This site on the ATPase subunit of a bacterial ABC-type lipoprotein export system poses a problem of mixed chemistry. Its helices set tryptophan, leucine and alanine beside charged and polar side chains, so a nanobody must cover nonpolar surface while accommodating groups that are costly to take out of water.

Target sequence: MIFQQFNLIPSLDVGSNISFHARLAGRFDPVWEKSLVEALGIGELLARYPEQLSGGQQQRVAIGRTLAARPPLILADEPTGNLDEATADIVIDIMLRLTKSAQITLLLVTHSSRLAVKLDRRIALSGGKVSQ

Starting nanobody: QVQLQESGGGLVQPGGSLRLSCAASGFTISTRFLRWYRQAPGEEREFVAFILGDGSLTNYADSVKGRFTISRDNGKNTLYLQMNSLKPEDTAVYFCVASSPRRPGSWGQGTQVTVSS

Backbone model:
Amino acid sequence: MIFQQFNLIPSLDVGSNISFHARLAGRFDPVWEKSLVEALGIGELLARYPEQLSGGQQQRVAIGRTLAARPPLILADEPTGNLDEATADIVIDIMLRLTKSAQITLLLVTHSSRLAVKLDRRIALSGGKVSQ
Amino acid sequence: QVQLQESGGGLVQPGGSLRLSCAASGFTISTRFLRWYRQAPGEEREFVAFILGDGSLTNYADSVKGRFTISRDNGKNTLYLQMNSLKPEDTAVYFCVASSPRRPGSWGQGTQVTVSS
Repeated sequence: MIFQQFNLIPSLDVGSNISFHARLAGRFDPVWEKSLVEALGIGELLARYPEQLSGGQQQRVAIGRTLAARPPLILADEPTGNLDEATADIVIDIMLRLTKSAQITLLLVTHSSRLAVKLDRRIALSGGKVSQ
Repeated sequence: QVQLQESGGGLVQPGGSLRLSCAASGFTISTRFLRWYRQAPGEEREFVAFILGDGSLTNYADSVKGRFTISRDNGKNTLYLQMNSLKPEDTAVYFCVASSPRRPGSWGQGTQVTVSS
């Protein structure tokens, strides 16, 4: 599953955004979704719409949407590329903790060595080839 | 047998403090989503606080932010809620909940907190 930090559906509230992919895939689990909402601290936002959220809140909703489907693998390409360092650290830490707790594999692609060291394994690429 | 046992409730004056404990047996809290809920008479259960079992992530209901602190001690297999600056609105039965991401939660029996002058 690909993590998308944007592309929340503006016409859906937060709760409907979170369940959207899981419902389409036939993988919706209300017990798991409730656990995610509480872990992400967005329970009081469920009836709001994306335009009413801060950037950090939107990121937490996007994490929830991705994890609610319970994919075996998440691909995240520069998932914090438009965030400041402090916010990026918070988002990455939440993703790492929740994916580990849910036994989901996370593949993170980033130019930031600071973020890369937070993961279990790192693979460096140079010229499209593995260098480290 | 999986069990959660709350303690530390009681009667306090407004502005006072209490520390609730939730002792777990039959499972290890470090692998669980850990939460406190509360229920006032005639109301539905309300989320209070969340901590991931390794302590790395916490969240609070807006009504308690800055006043309550959730924590745990994995060595004692115990979840805590430190409640400061208590208000009459905090009067409720407080429940601890421990669950894994893919399993239903286990609930304690609750401990009464009463804030009254």

Numbering is sequential along each chain, rather than by an antibody scheme. All structures and binding effects here are computed, not measured, and may be mistaken. Each step edits the incumbent, the best nanobody so far, and is compared with it.

## Step 1: position 35

R35L replaces a CDR1 arginine that packs against target E38 and forms a salt bridge with it. The variant is predicted to bind far better and becomes the incumbent. Leucine only grazes target V31, K34 and S35, but binder F33, F47 and F50 find new packing. Removing a long, charged side chain may let the surfaces settle together, outweighing the lost salt bridge.

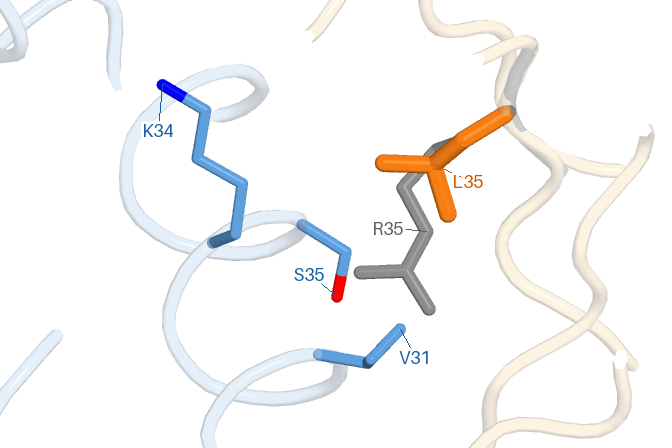
R35L with target V31, K34 and S35, with the old side chain gray, the new one orange and target residues blue. Each close-up shows one of several predicted models, with close polar atoms joined by dashes; the text follows the consensus of the predictions, so the two can differ.

## Step 2: positions 35 and 58

L35R restores the arginine in place of the lightly contacting leucine, and T58I changes a CDR2 residue with no steady contact. Predicted affinity decreases sharply. The salt bridge to target E38 returns, binder F47 and F50 lose some packing, and I58 makes no lasting contact. This fits arginine being the liability, though T58I may contribute.

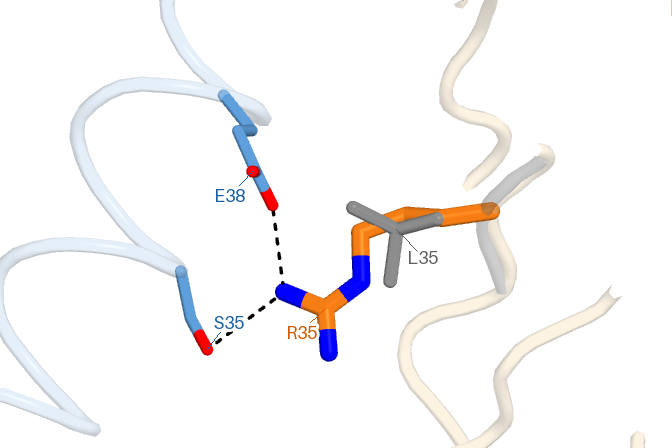
L35R with target S35 and E38.

## Step 3: positions 99 and 105

S99G and G105D alter CDR3, where the serine brushes target V31, W32 and S35 and the glycine brushes target D29 and V31. The variant is predicted to bind far worse. It has no reliable pose, so contacts cannot explain the result. Added loop flexibility or an acid near target D29 could be responsible.

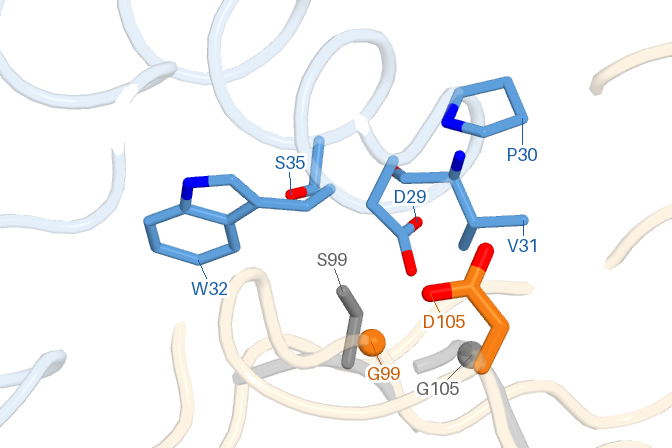
S99G and G105D laid onto the earlier pose, with target D29, V31, W32 and S35.

## Step 4: positions 100 and 103

S100R and R103Y change CDR3 residues that lightly touch target W32 and D29, respectively. Together they are predicted to diminish binding. Y103 gains a backbone hydrogen bond to target R70 while binder P101 loses its own. The new R100 also approaches that arginine, so repulsion or a shifted loop is plausible.

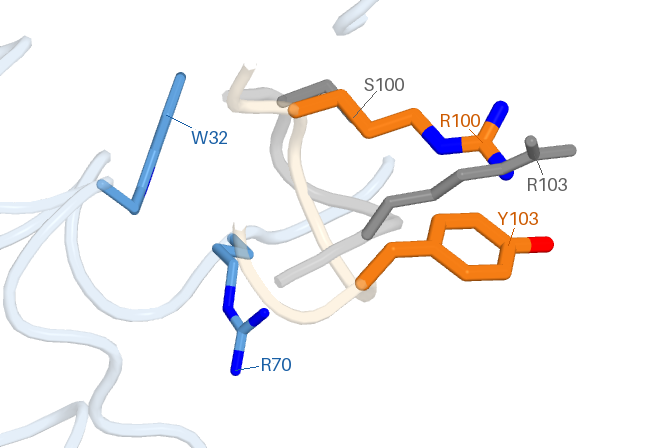
S100R and R103Y with target W32 and R70.

## Step 5: positions 31 and 99

T31N replaces a CDR1 threonine that skims target S101 and Q103, and S99A replaces the serine near target V31, W32 and S35. Predicted affinity increases, and both edits are kept. N31 hydrogen-bonds to target Q103, and A99 packs against target W32. A methyl group probably suits that aromatic ring better than a hydroxyl does, but either edit could supply the gain.

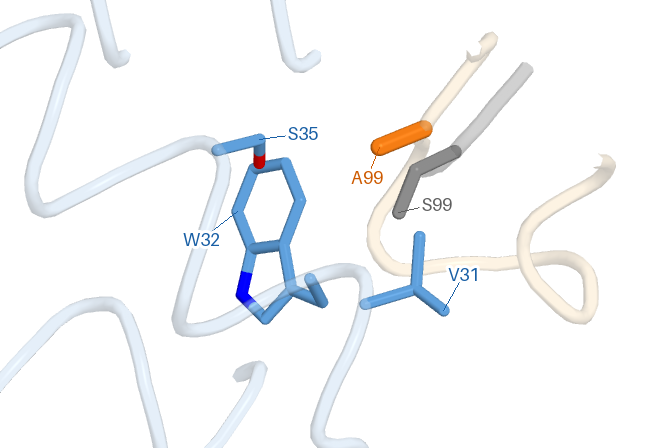
S99A with target V31, W32 and S35.

## Step 6: positions 101 and 103

P101W replaces a CDR3 proline that rests on target W32, R70 and A102, with a backbone hydrogen bond to R70. R103N replaces the arginine brushing target D29. The pair is predicted to bind much worse. Tryptophan stays with target R70 but trades W32 and A102 for P72 and I104. N103 has no steady contact, and binder R102 loses its bond to the target A102 backbone. Proline's compact, rigid ring may be what seats this loop.

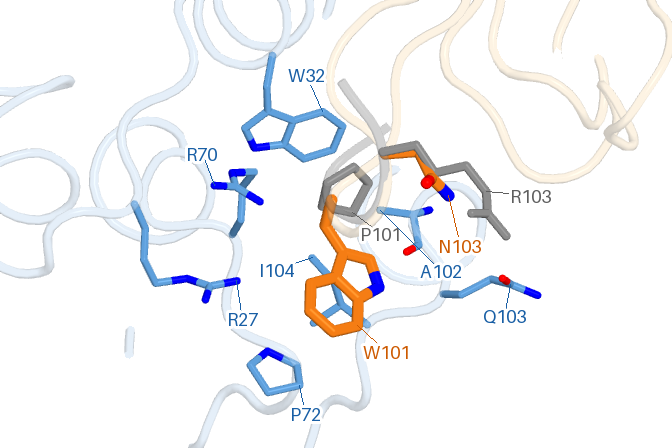
P101W and R103N with target W32, R70, P72, A102 and I104.

## Step 7: positions 57 and 100

L57E changes a CDR2 leucine lying loosely against target A39, R97 and L98, and S100E changes the serine near target W32. Predicted affinity falls. The glutamates come near target R97 and R70, respectively, yet neither forms a salt bridge, and binder S56 and N59 lose hydrogen bonds. The acids may give up water without gaining a partner.

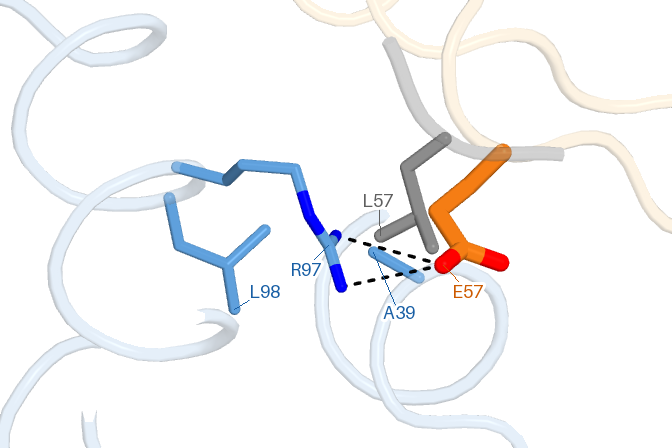
L57E with target A39, R97 and L98.

## Step 8: position 31

N31D swaps the amide that hydrogen-bonds to target Q103 for an acid. Predicted binding is about the same, and the incumbent stays. Aspartate only grazes target S101 and Q103, which suggests that the hydrogen bond is worth little.

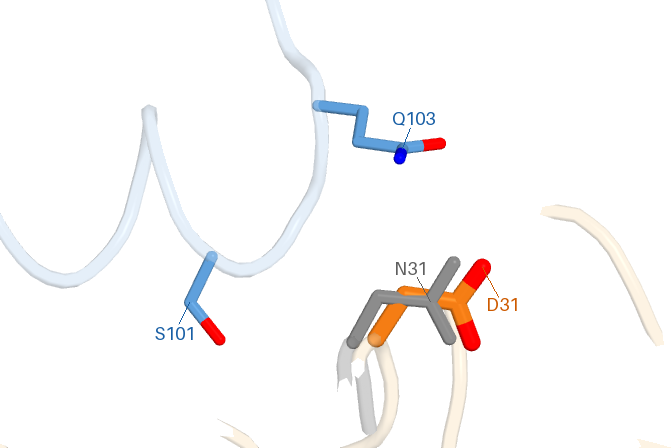
N31D with target S101 and Q103.

## Step 9: positions 53 and 105

G53L and G105S add side chains to a CDR2 glycine near target S101 and a CDR3 glycine near target D29 and V31. The edits are predicted to diminish binding greatly. L53 packs on target S101 and S105 on target V31, but binder F33 loses target L36 and A39. The added bulk may prop the interface open or strain the loops.

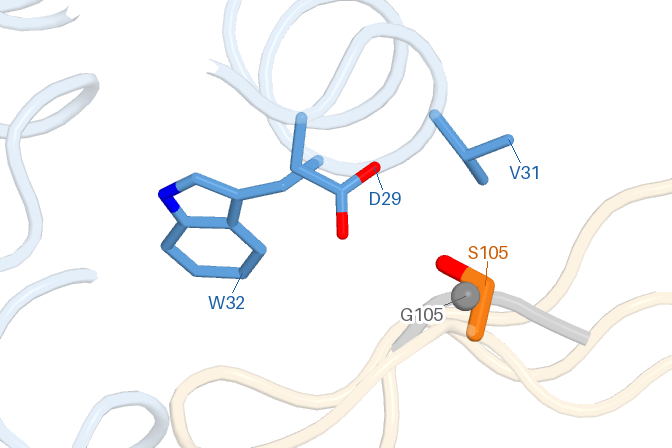
G105S with target D29, V31 and W32.

## Step 10: positions 33 and 102

F33L shrinks a CDR1 ring that spans target W32, S35, L36, A39, L98, S101 and A102. R102K replaces a CDR3 arginine that hydrogen-bonds to target Q103 and the A102 backbone. This variant is predicted to bind worse. Leucine reaches only target W32, S35 and S101, and lysine loses the hydrogen bonds, perhaps because they need arginine's broad guanidinium group. Either loss could matter.

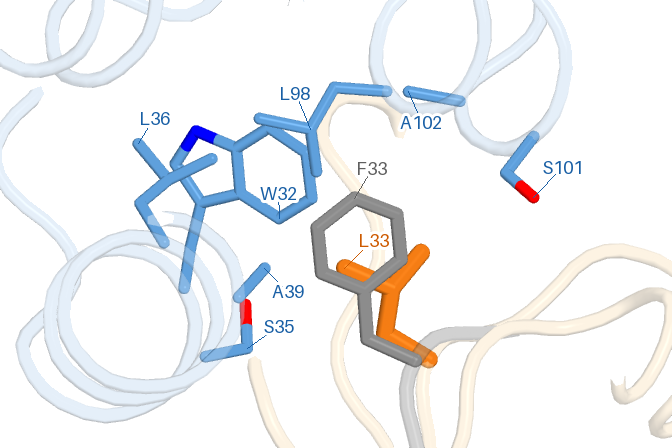
F33L with target W32, S35, L36, A39, L98, S101 and A102.

## Step 11: positions 35 and 50

L35F enlarges the leucine on target S35 and E38, while F50L shrinks a CDR2 ring on target E38 and A39. Predicted affinity is essentially unchanged, and neither edit is kept. F35 retains target S35, and L50 adds that serine to the ring's old contacts. These nonpolar residues may be interchangeable, or their effects may cancel.

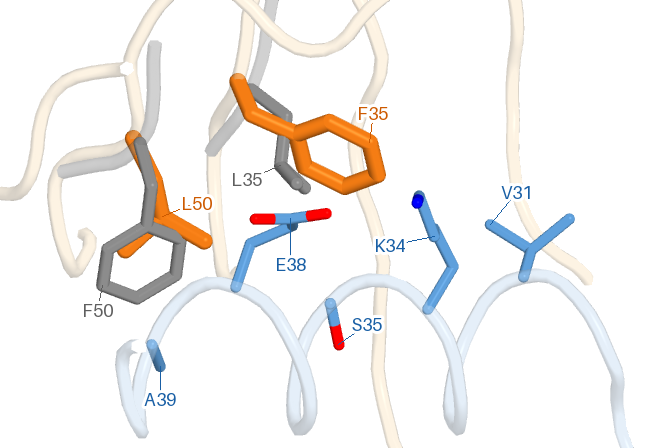
L35F and F50L with target S35, E38 and A39.

## Step 12: positions 99 and 100

A99V enlarges the alanine on target W32, and S100R replaces the serine grazing the same ring. A large decrease in affinity is predicted. Valine packs on target V31 as well as W32, R100 again approaches target R70, and binder F33, L35 and S56 lose contacts. Crowding by the branched valine and repulsion between arginines are both possible.

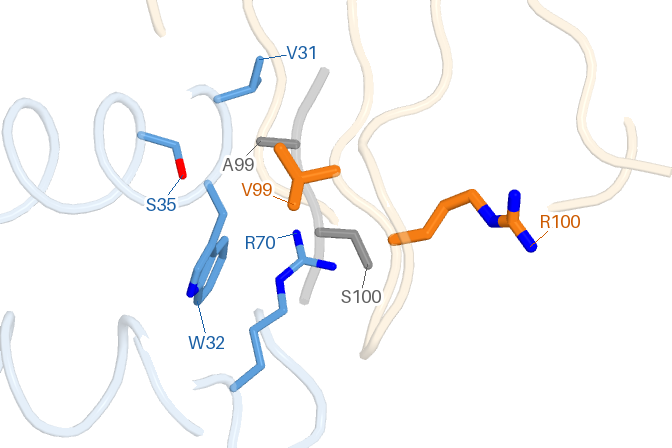
A99V and S100R with target V31, W32 and R70.

## Step 13: position 33

F33L alone replaces the ring that reaches across the target's helices. It is predicted to bind worse. Leucine again misses target L36, A39, L98 and A102. With binder R102 intact, the loss can be assigned to this edit, probably because leucine cannot fill the nonpolar patch.

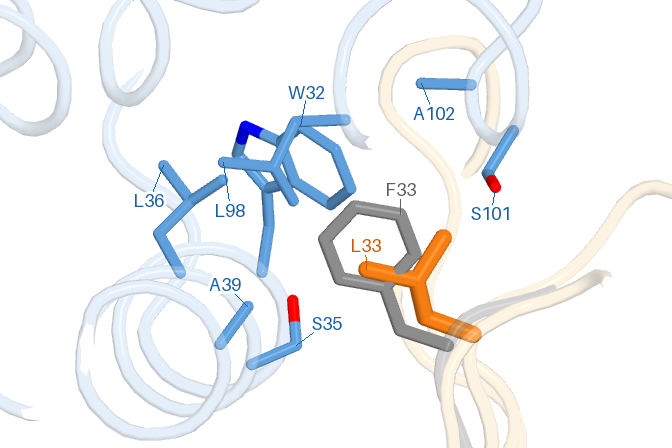
F33L with target W32, S35, L36, A39, L98, S101 and A102.

## Step 14: positions 53 and 56

G53Y replaces the glycine near target S101, and S56D replaces a CDR2 serine with a backbone hydrogen bond to target R97. Predicted affinity decreases. Tyrosine packs on target S101, but aspartate loses the hydrogen bond and forms no salt bridge. Binder F33 slips off target A39, as in step 9, hinting that bulk at 53 displaces its neighbors.

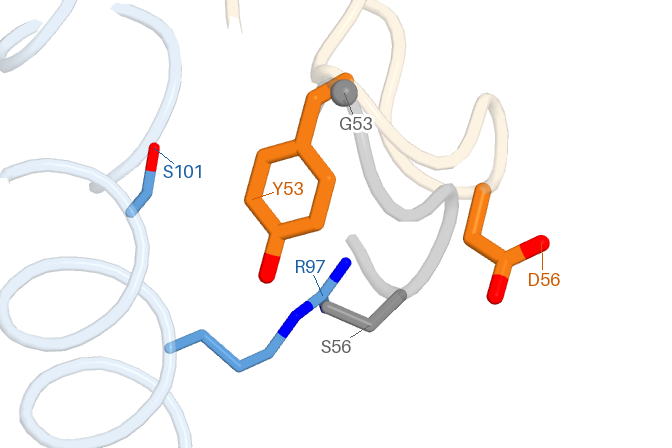
G53Y and S56D with target R97 and S101.

## Step 15: positions 50 and 103

F50L replaces the ring on target E38 and A39, and R103H replaces the arginine brushing target D29. The pair is predicted to boost binding and joins the incumbent. Both new residues keep the old contacts, while binder L57 gains packing on target I94. So small a change neither explains the gain well nor shows which edit causes it.

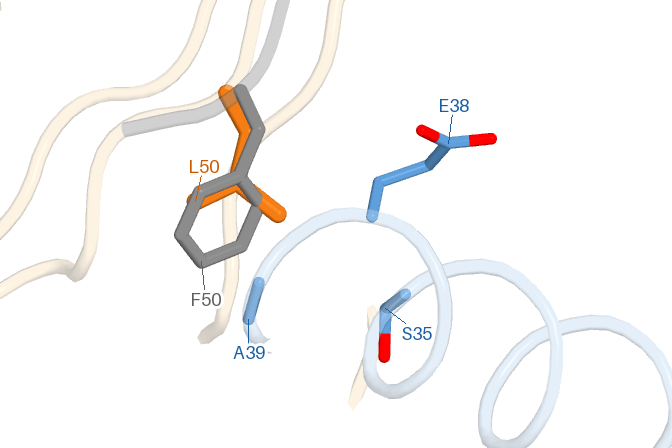
F50L with target S35, E38 and A39.

## Step 16: positions 31 and 50

N31T removes the amide bonded to target Q103, and L50V shortens the leucine on target E38 and A39. Predicted binding holds level, so the incumbent remains. T31 merely skims target S101. V50 loses target A39, but binder L57 picks it up, possibly compensating. The bond to target Q103 from position 31 again looks dispensable.

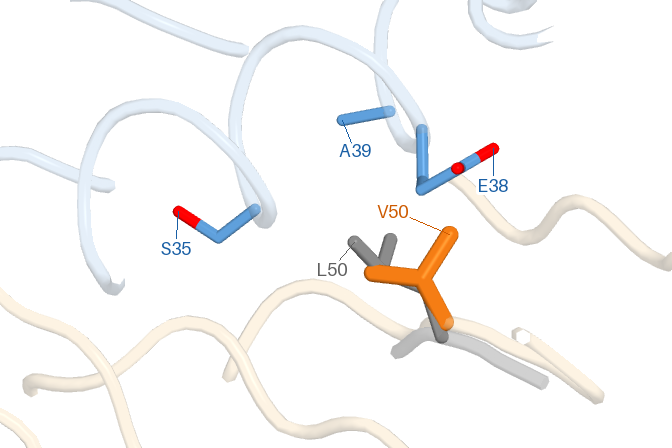
L50V with target S35, E38 and A39.

## Step 17: positions 30 and 50

S30Y changes a CDR1 serine with no steady contact, and L50V again shortens the leucine on target E38 and A39. No appreciable change in affinity is predicted, and neither edit is kept. Tyrosine only brushes target S101, while binder L57 again covers target A39 in valine's stead. Position 30 probably lies too far out to contribute much.

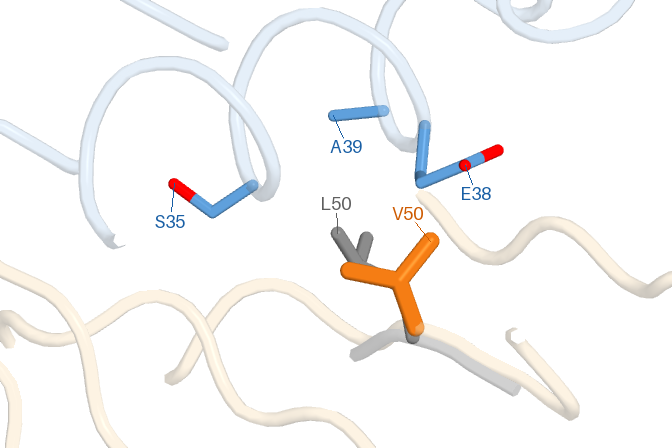
L50V with target S35, E38 and A39.

## What this target wants

The best design is the incumbent from step 15, carrying T31N, R35L, F50L, S99A and R103H. It is predicted to bind far better than the start, with a confidently modelled interface.

Final nanobody: QVQLQESGGGLVQPGGSLRLSCAASGFTISNRFLLWYRQAPGEEREFVALILGDGSLTNYADSVKGRFTISRDNGKNTLYLQMNSLKPEDTAVYFCVAASPRHPGSWGQGTQVTVSS

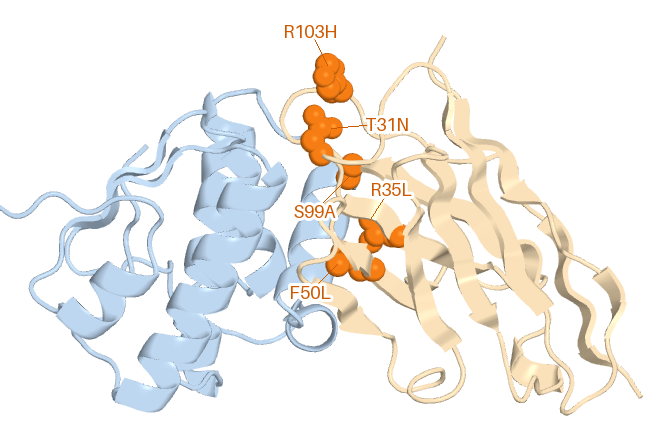
The final complex, with the target pale blue, the binder pale orange and side chains that differ from the start as orange spheres.

The predictions favor a nonpolar center. The best-supported choices, each tested alone, are binder F33 across the patch formed by target W32, L36, A39, L98 and A102, and leucine rather than arginine at binder 35, despite the nearby target E38.

Evidence from paired edits is less certain. It favors small A99 and rigid P101 against target W32, and binder R102 for hydrogen bonds to target A102 and Q103. In CDR2, L52, S56 and L57 hold the helix around target R97. Binder 50 accepts nonpolar side chains of several sizes, and 31 accepts several small polar ones.

The predictions argue against replacing the binder's glycines at 53 and 105, putting a charge at 100, or adding acids at 56 and 57 just because a target arginine is close. Above all, they disfavor new contacts that come at the expense of the central packing.